The target is a glycine cleavage system transcriptional repressor from Gammaproteobacteria, possibly just one domain of it. The site is largely strand surface, bordered by loops and a stretch of helix, and mixes hydrophobic side chains with polar and charged ones.

Target sequence: MKQDLVITFIGSDRPGIVQDMSQRVTAHGGNWLESQMTRLAGKFAGVARVSVSEPGFEALVQDLNAIPGMTFILDAPEKVVEDLRASAFSLNIVGPDRPGILAEITSALAEQGVNLVDLTTEVGPAPMTGVLTFFAEVAILVPAETEMETVHAQLNRISDDLGVDIHSDSGEMSAP

The starting design is a 63-residue minibinder with three helices: SRWVLKIKWRALKIALEKGLSTGEIASIMRDVYEALREADTLDEFYERVERILRENGASFFNQ

Co-folded model of the target and the binder:
């Protein structure tokens, strides 16, 4: 049966590179499941999860590596699903905008030992008041053995110290 | 898991934004691959990746 393969790719950007990669995956009986990719400064790079049958795996790897100007790093994700559990949270941070607020938030997260994975920010007028407001969506990871009460206390401390509201997707974080 | 892909993606994006060469980025991502194979937990994987990034002048905490 098919197994998932995670590929990392990087190289010079050019027209048709996504189509070329996609066509080679399909030619080996594979299926493109999910991906993230970007262009920056003439480089094209990304990660993708692809399903492929084990007999086709080696042939796909050789075919992908034959693409001129691209480097591929290939691995299998199955080890991670069960043995790499951790507490992971998506947070929403909202507060009055001020110069340096992003740096204050990231420094506070680092000082509390919170593992920052991803951060997206926006500044705009609040819907009700029109007051210029800072918004952040933050992905964090805490060690598997960390008590949830400790995580909540850490986030509440940040909330209080910086004067921001922090909400989790689970709804367990501090509120204004 | 989605979190492994997310960590890999963020590390790759940080290295790109740092302006590292294609060869340096490829080396980082090969080290990330080895870190995944060696890690027992997702938080251990994250810590190993953060160390790799720091060795290359980057960090999950640099914007």
């Amino acid at each position: 049966m098919k197994q998932d393969l995670v590929i990392t790719f990087i190289g010079s950007d050019r027209p048709g590179i996504v189509q070329d990669m996609s066509q080679r995956v399909t030619a080996h009986g594979g299926n493109w499941l999910e991906s993230q990719m970007t262009r920056l400064a003439g480089k094209f790079a990304g990660v993708a999860r692809v399903s492929v049958s084990e007999p086709g795996f080696e042939a796909l790897v050789q075919d992908l590596n034959a693409i001129p100007g691209m480097t591929f790093i290939l691995d299998a994700p199955e080890k991670v699903v069960e043995d790499l559990r951790a507490s992971a949270f998506s947070l929403n941070i909202v507060g009055p905008d001020r110069p340096g607020i992003l740096a204050e938030i990231t420094s506070a997260l680092a000082e509390q030992g919170v593992n920052l994975v991803d951060l997206t920010t926006e500044v705009g007028p609040a819907p009700m008041t029109g007051v210029l407001t800072f918004f952040a969506e933050v992905a964090i990871l805490v060690p598997a053995e960390t008590e949830m009460e400790t995580v909540h206390a850490q986030l509440n401390r940040i909330s209080d110290d910086l004067g921001v509201d922090i909400h989790s997707d689970s709804g367990e974080m501090s509120a204004p | 898991s989605r979190w492994v892909l997310k960590i890999k993606w963020r590390a790759l994006k940080i290295a790109l934004e740092k302006g590292l060469s294609t060869g340096e980025i490829a080396s980082i991502m090969r080290d990330v691959y080895e870190a995944l194979r060696e890690a027992d937990t997702l938080d251990e994987f994250y810590e190993r990746v953060e160390r790799i990034l720091r060795e290359n002048g980057a960090s999950f905490f640099n914007q």

All structures and binding outcomes here are computed by a prediction model rather than measured. Each round makes one edit to the binder and compares the result with the running best.

Round 1 makes L20A, in the loop after the binder's first helix, and the prediction is essentially unchanged. Leucine and alanine both hydrogen-bond to target K43 through the backbone, which probably explains why the side chain can be shortened. The starting design remains the running best.

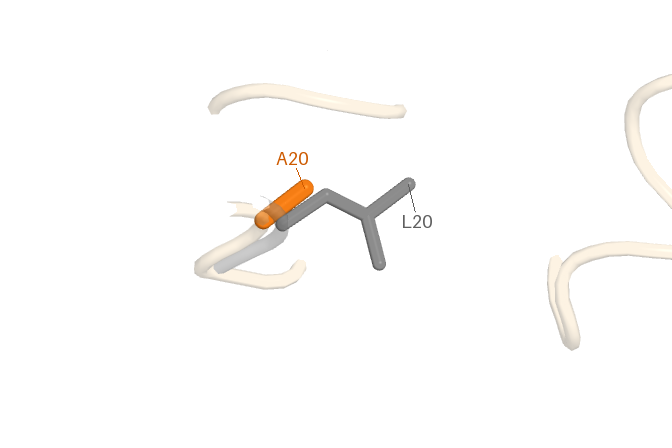
L20A, with no target residue near enough to draw; close-ups show the old side chain in gray, the new one in orange and target residues in blue. Here and below, any dashes link polar atoms that lie close in one sampled model; the discussion ignores those that don't recur across predictions.

Round 2 tries K8W in the first helix, which comes out ahead in the prediction. The lysine lies against target V6 and forms a salt bridge with D75. Tryptophan gives up that bridge, keeps V6, reaches V47 and hydrogen-bonds to T8. A broad ring seems to suit this valine-rich surface better than a flexible, charged chain, though new contacts elsewhere, including one from binder V4 to target V81, may contribute. K8W is carried forward.

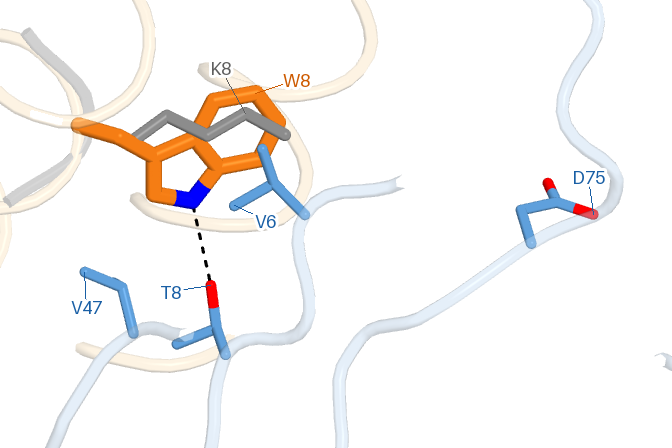
K8W with target V6, T8, V47 and D75.

In round 3, F61Y in the binder's C-terminal loop leaves computed binding level. Phenylalanine rests against target L109, A110, N115 and L116. Tyrosine keeps A110 and L116 and adds a hydrogen bond to the V114 backbone, perhaps offsetting the packing it loses. F61 stays.

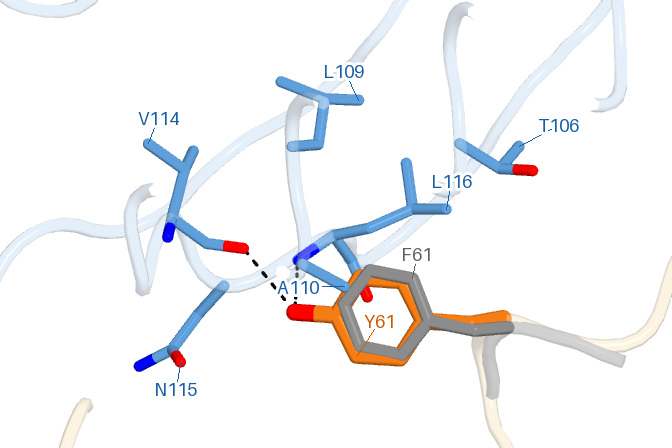
F61Y with target L109, A110, V114, N115 and L116.

Round 4 edits the neighboring loop residue, F60L, with no real predicted change. The phenylalanine only grazes target L116 and V117, and leucine has no consistent contact, so there is apparently little to lose here. The edit is dropped.

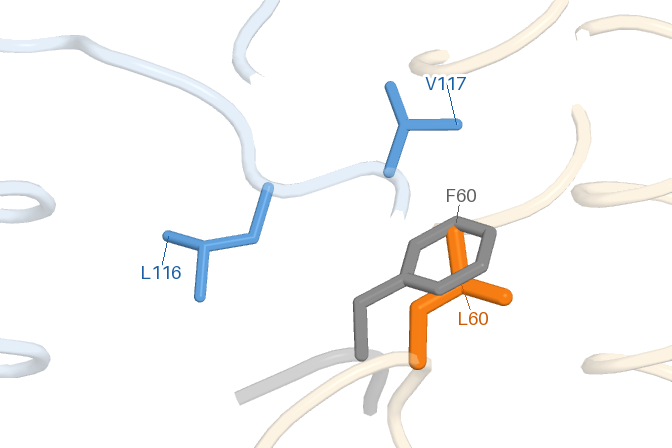
F60L with target L116 and V117.

Round 5 makes T41M, in the loop before the third helix, and brings a large predicted loss. The threonine only brushes target L84, R85 and A144, yet with methionine the binder cannot be placed reliably. Such light contacts do not explain the result. Threonine often caps the start of a helix, so a role in the binder's own fold is possible. T41 is retained.

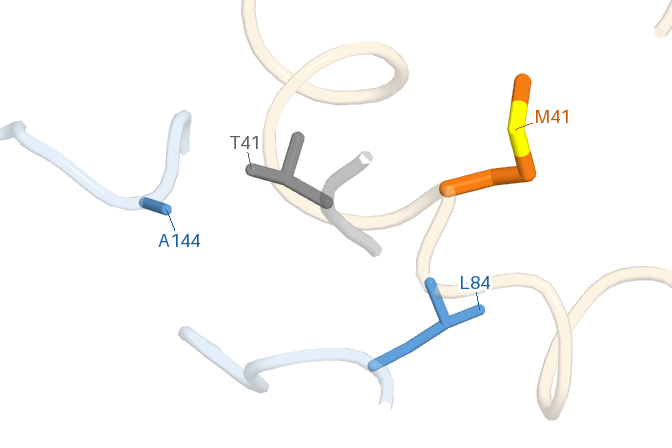
T41M, laid onto the earlier design's pose, with target L84 and A144.

With R37N in the second helix, round 6 ranks level in the prediction. Asparagine loses the arginine's packing and salt bridge with target E78 but preserves the backbone hydrogen bond to K79. That charge pair appears to add little, and the running best keeps R37.

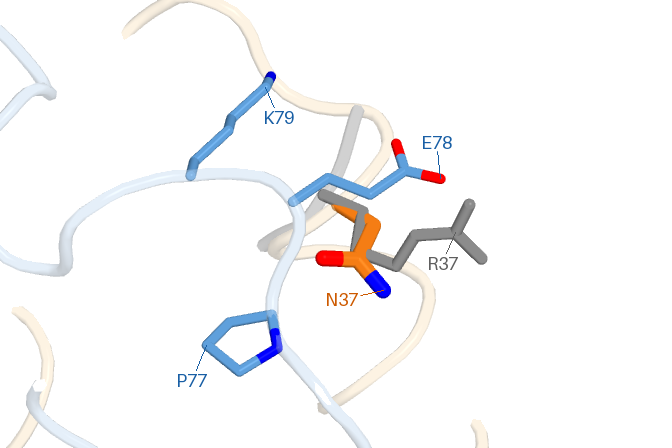
R37N with target P77, E78 and K79.

Round 7 puts D43F into the third helix, and computed binding holds steady. Aspartate touches target P143, while phenylalanine also covers N115 and V142. Binder W3 meanwhile loses contact with target L141. The broader local contact brings no net benefit, and the edit is set aside.

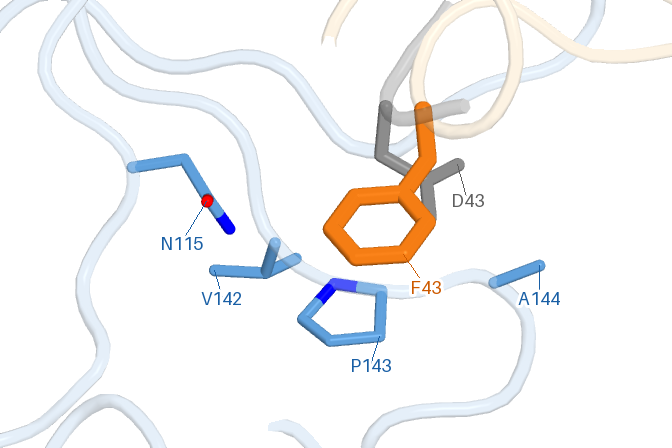
D43F with target N115, V142, P143 and A144.

Round 8 tests Y33H in the second helix, for a predicted gain. Tyrosine sits against target D75 and hydrogen-bonds to the A76 backbone. Histidine keeps D75, adds V6, I7 and I73, and hydrogen-bonds to T8 instead. The smaller ring probably fits closer to the strands, where its polar nitrogens suit the threonine and aspartate among the hydrophobic residues. Y33H joins K8W in the running best.

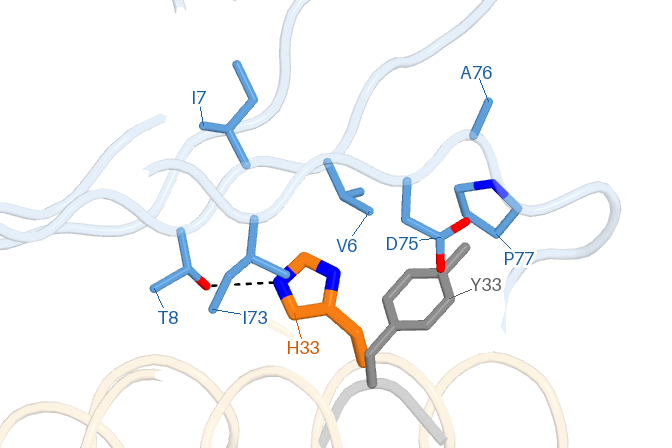
Y33H with target V6, I7, T8, I73, D75 and A76.

In round 9, R30H, one turn back along that helix, comes out behind in the prediction. Arginine lies against target I73, which histidine hardly reaches, and binder I25 also loses target K43. The arginine's long aliphatic stem may be what serves this hydrophobic partner. R30 stays.

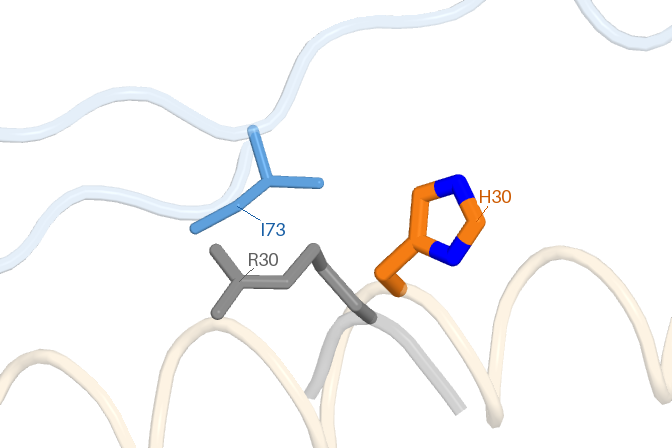
R30H with target I73.

Round 10 makes F61R in the C-terminal loop, and computed binding goes down. The phenylalanine's contacts with target L109, A110, N115 and L116 shrink to a glancing touch on N115. Since tyrosine is tolerated here, this mostly hydrophobic patch seems to favor an aromatic ring over a charged chain. The edit is discarded.

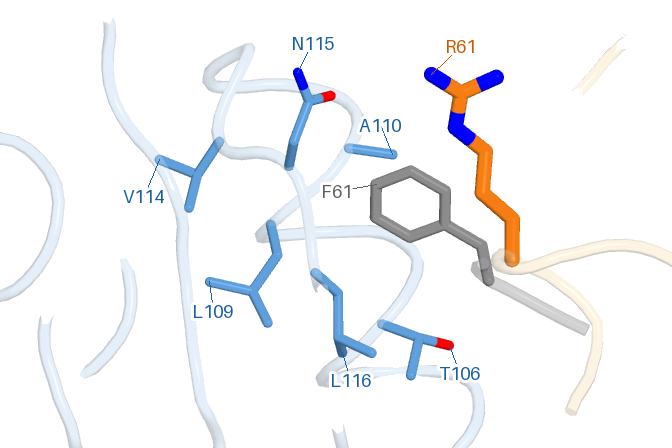
F61R with target L109, A110, N115 and L116.

V4R, in the first helix, makes no appreciable difference to the prediction in round 11. Valine and arginine each just skim target V81. Although acidic target residues lie nearby, the new charge forms no salt bridge with them. V4 is kept.

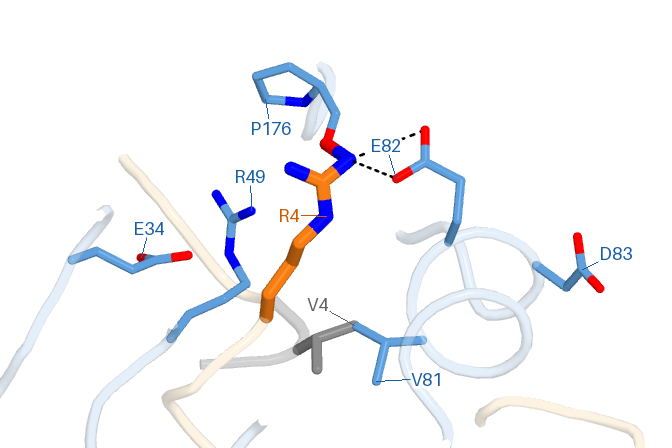
V4R with target E34, V81, E82 and D83.

Round 12 tries H33W in the second helix, which ranks far lower in the prediction. Tryptophan keeps target D75 and picks up P77, but loses V6, I7, I73 and the hydrogen bond to T8. Like the original tyrosine, it sits toward the target's loop, suggesting that the larger rings cannot occupy the space histidine uses. H33 remains.

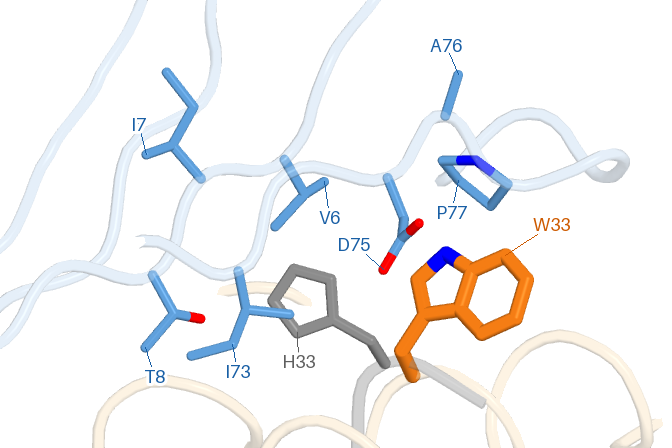
H33W with target V6, I7, T8, I73, D75 and P77.

Round 13 makes W8Y in the first helix, and the predicted result is a tie. Tyrosine retains target V6 but loses I7, V47 and the hydrogen bond to T8, and binder H33 loses its bond to T8 too. New packing elsewhere, such as binder L12 against target T8, may compensate. The earlier gain at position 8 thus seems to owe more to an aromatic ring than to one particular hydrogen bond. The running best keeps W8.

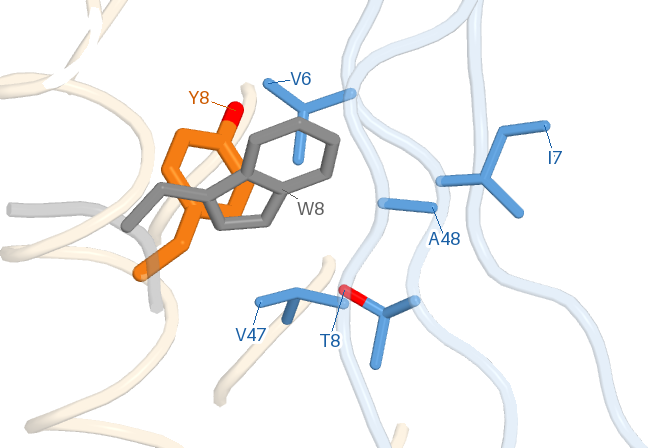
W8Y with target V6, I7, T8 and V47.

In round 14, Y46F in the third helix gives a predicted loss. Tyrosine contacts target N115, L116, V117 and L141, and its hydroxyl bonds to the L116 backbone. Phenylalanine loses both the bond and the L116 packing. Binder F61 also slips off target A110 and N115, and binder H33 off target V6, so the cost cannot be assigned to the hydrogen bond alone. Y46 stays.

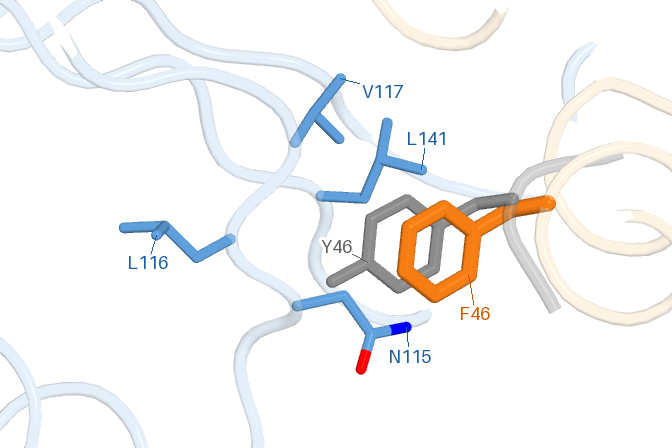
Y46F with target N115, L116, V117 and L141.

Round 15 brings L5F to the first helix, and computed binding goes up. Leucine touches target E34 and V47, and phenylalanine keeps both while extending over S35 and Q36. A flat ring can lie along a strand even where the side chains are polar, and that wider coverage is the likely benefit. Binder L20 loses its backbone bond to target K43, but the edit wins overall and enters the running best.

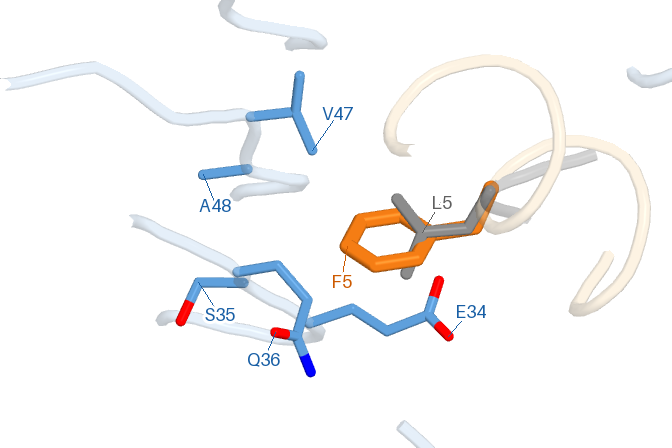
L5F with target E34, S35, Q36 and V47.

Round 16 tests D43L in the third helix, with neither a predicted gain nor a loss. In this design the aspartate touches target P143 and hydrogen-bonds to the A144 backbone, whereas leucine keeps only P143. With phenylalanine also neutral, the position looks permissive. D43 is left in place.

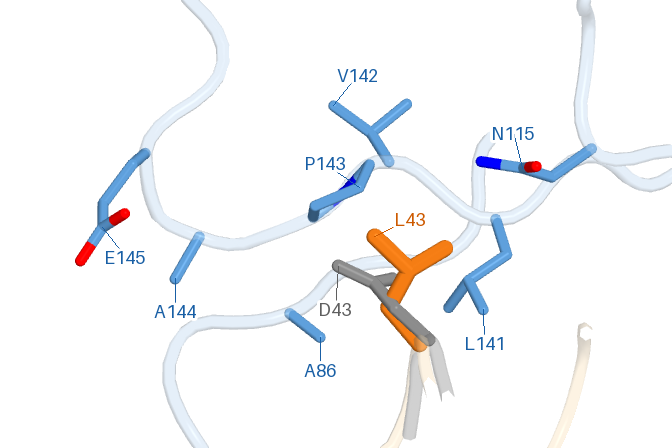
D43L with target P143 and A144.

R10Y, in the first helix, leaves the predicted ranking where it is in round 17. The arginine's salt bridge with target D118 gives way to tyrosine packing against V117 and D118, while several contacts shift elsewhere. The two kinds of interaction may be of similar value here. The edit is not adopted.

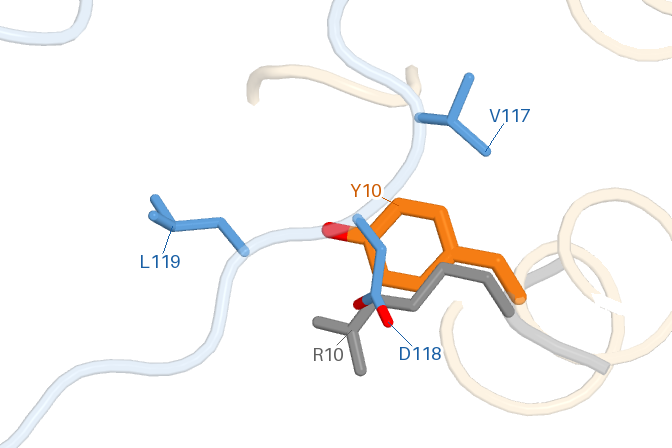
R10Y with target V117, D118 and L119.

Round 18 repeats Y46F, now with F5 in the binder, and computed binding is about unchanged. The hydrogen bond to target L116 disappears again, but this time the ring keeps its L116 packing, loses L141 and disturbs no other contacts. The hydroxyl therefore looks dispensable in some settings, and the earlier loss may reflect the accompanying shifts. Y46 is retained.

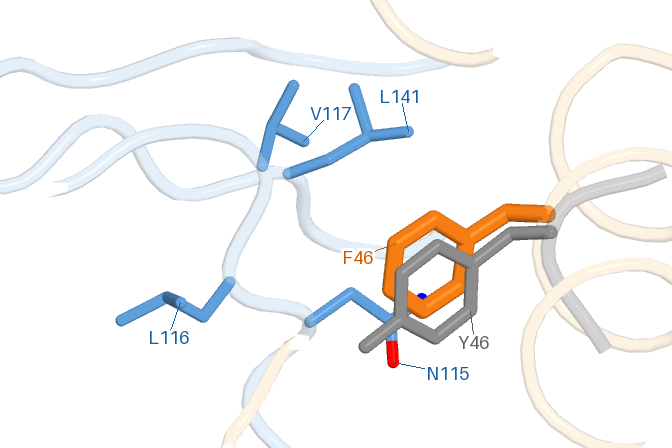
Y46F with target N115, L116, V117 and L141.

The best design overall carries L5F, K8W and Y33H. It comes out far ahead of the start in the prediction, and its interface is modelled with confidence.

Final sequence: SRWVFKIWWRALKIALEKGLSTGEIASIMRDVHEALREADTLDEFYERVERILRENGASFFNQ

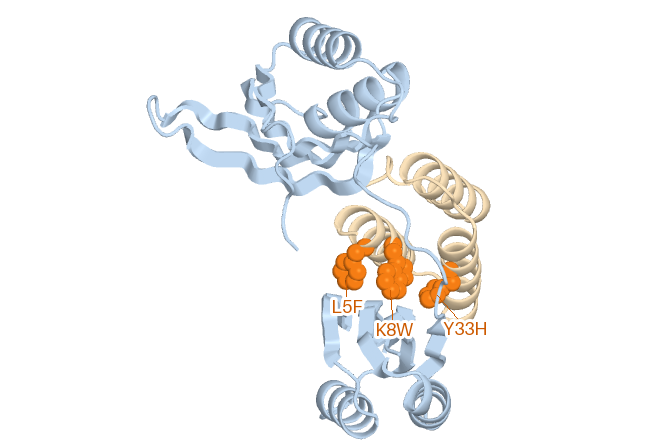
The whole final complex, with the target in pale blue, the binder in pale orange and the side chains that differ from the start as orange spheres.

The predictions favor a binder that covers the target's strands with rings of suitable size. On the first helix, that means phenylalanine at position 5 over target E34 to Q36 and V47, and tryptophan or tyrosine at position 8 against target V6. On the second, position 33 does best with a compact, polar histidine near target T8, I73 and D75, and position 30 prefers arginine's reach toward target I73.

Around target L116, the predictions favor aromatic residues at binder positions 46 and 61, with tyrosine the safer choice at 46 and either phenylalanine or tyrosine at 61. Binder W3, W9, L12 and L42 also make several contacts each in the model, but are untested. Positions 4, 10, 20, 37, 43 and 60 tolerate the edits tried without improving, and the salt bridges made by positions 8, 10 and 37 can each be given up at no predicted cost.

The edits to avoid are tryptophan at 33 and methionine at 41, both large predicted losses, followed by histidine at 30 and arginine at 61.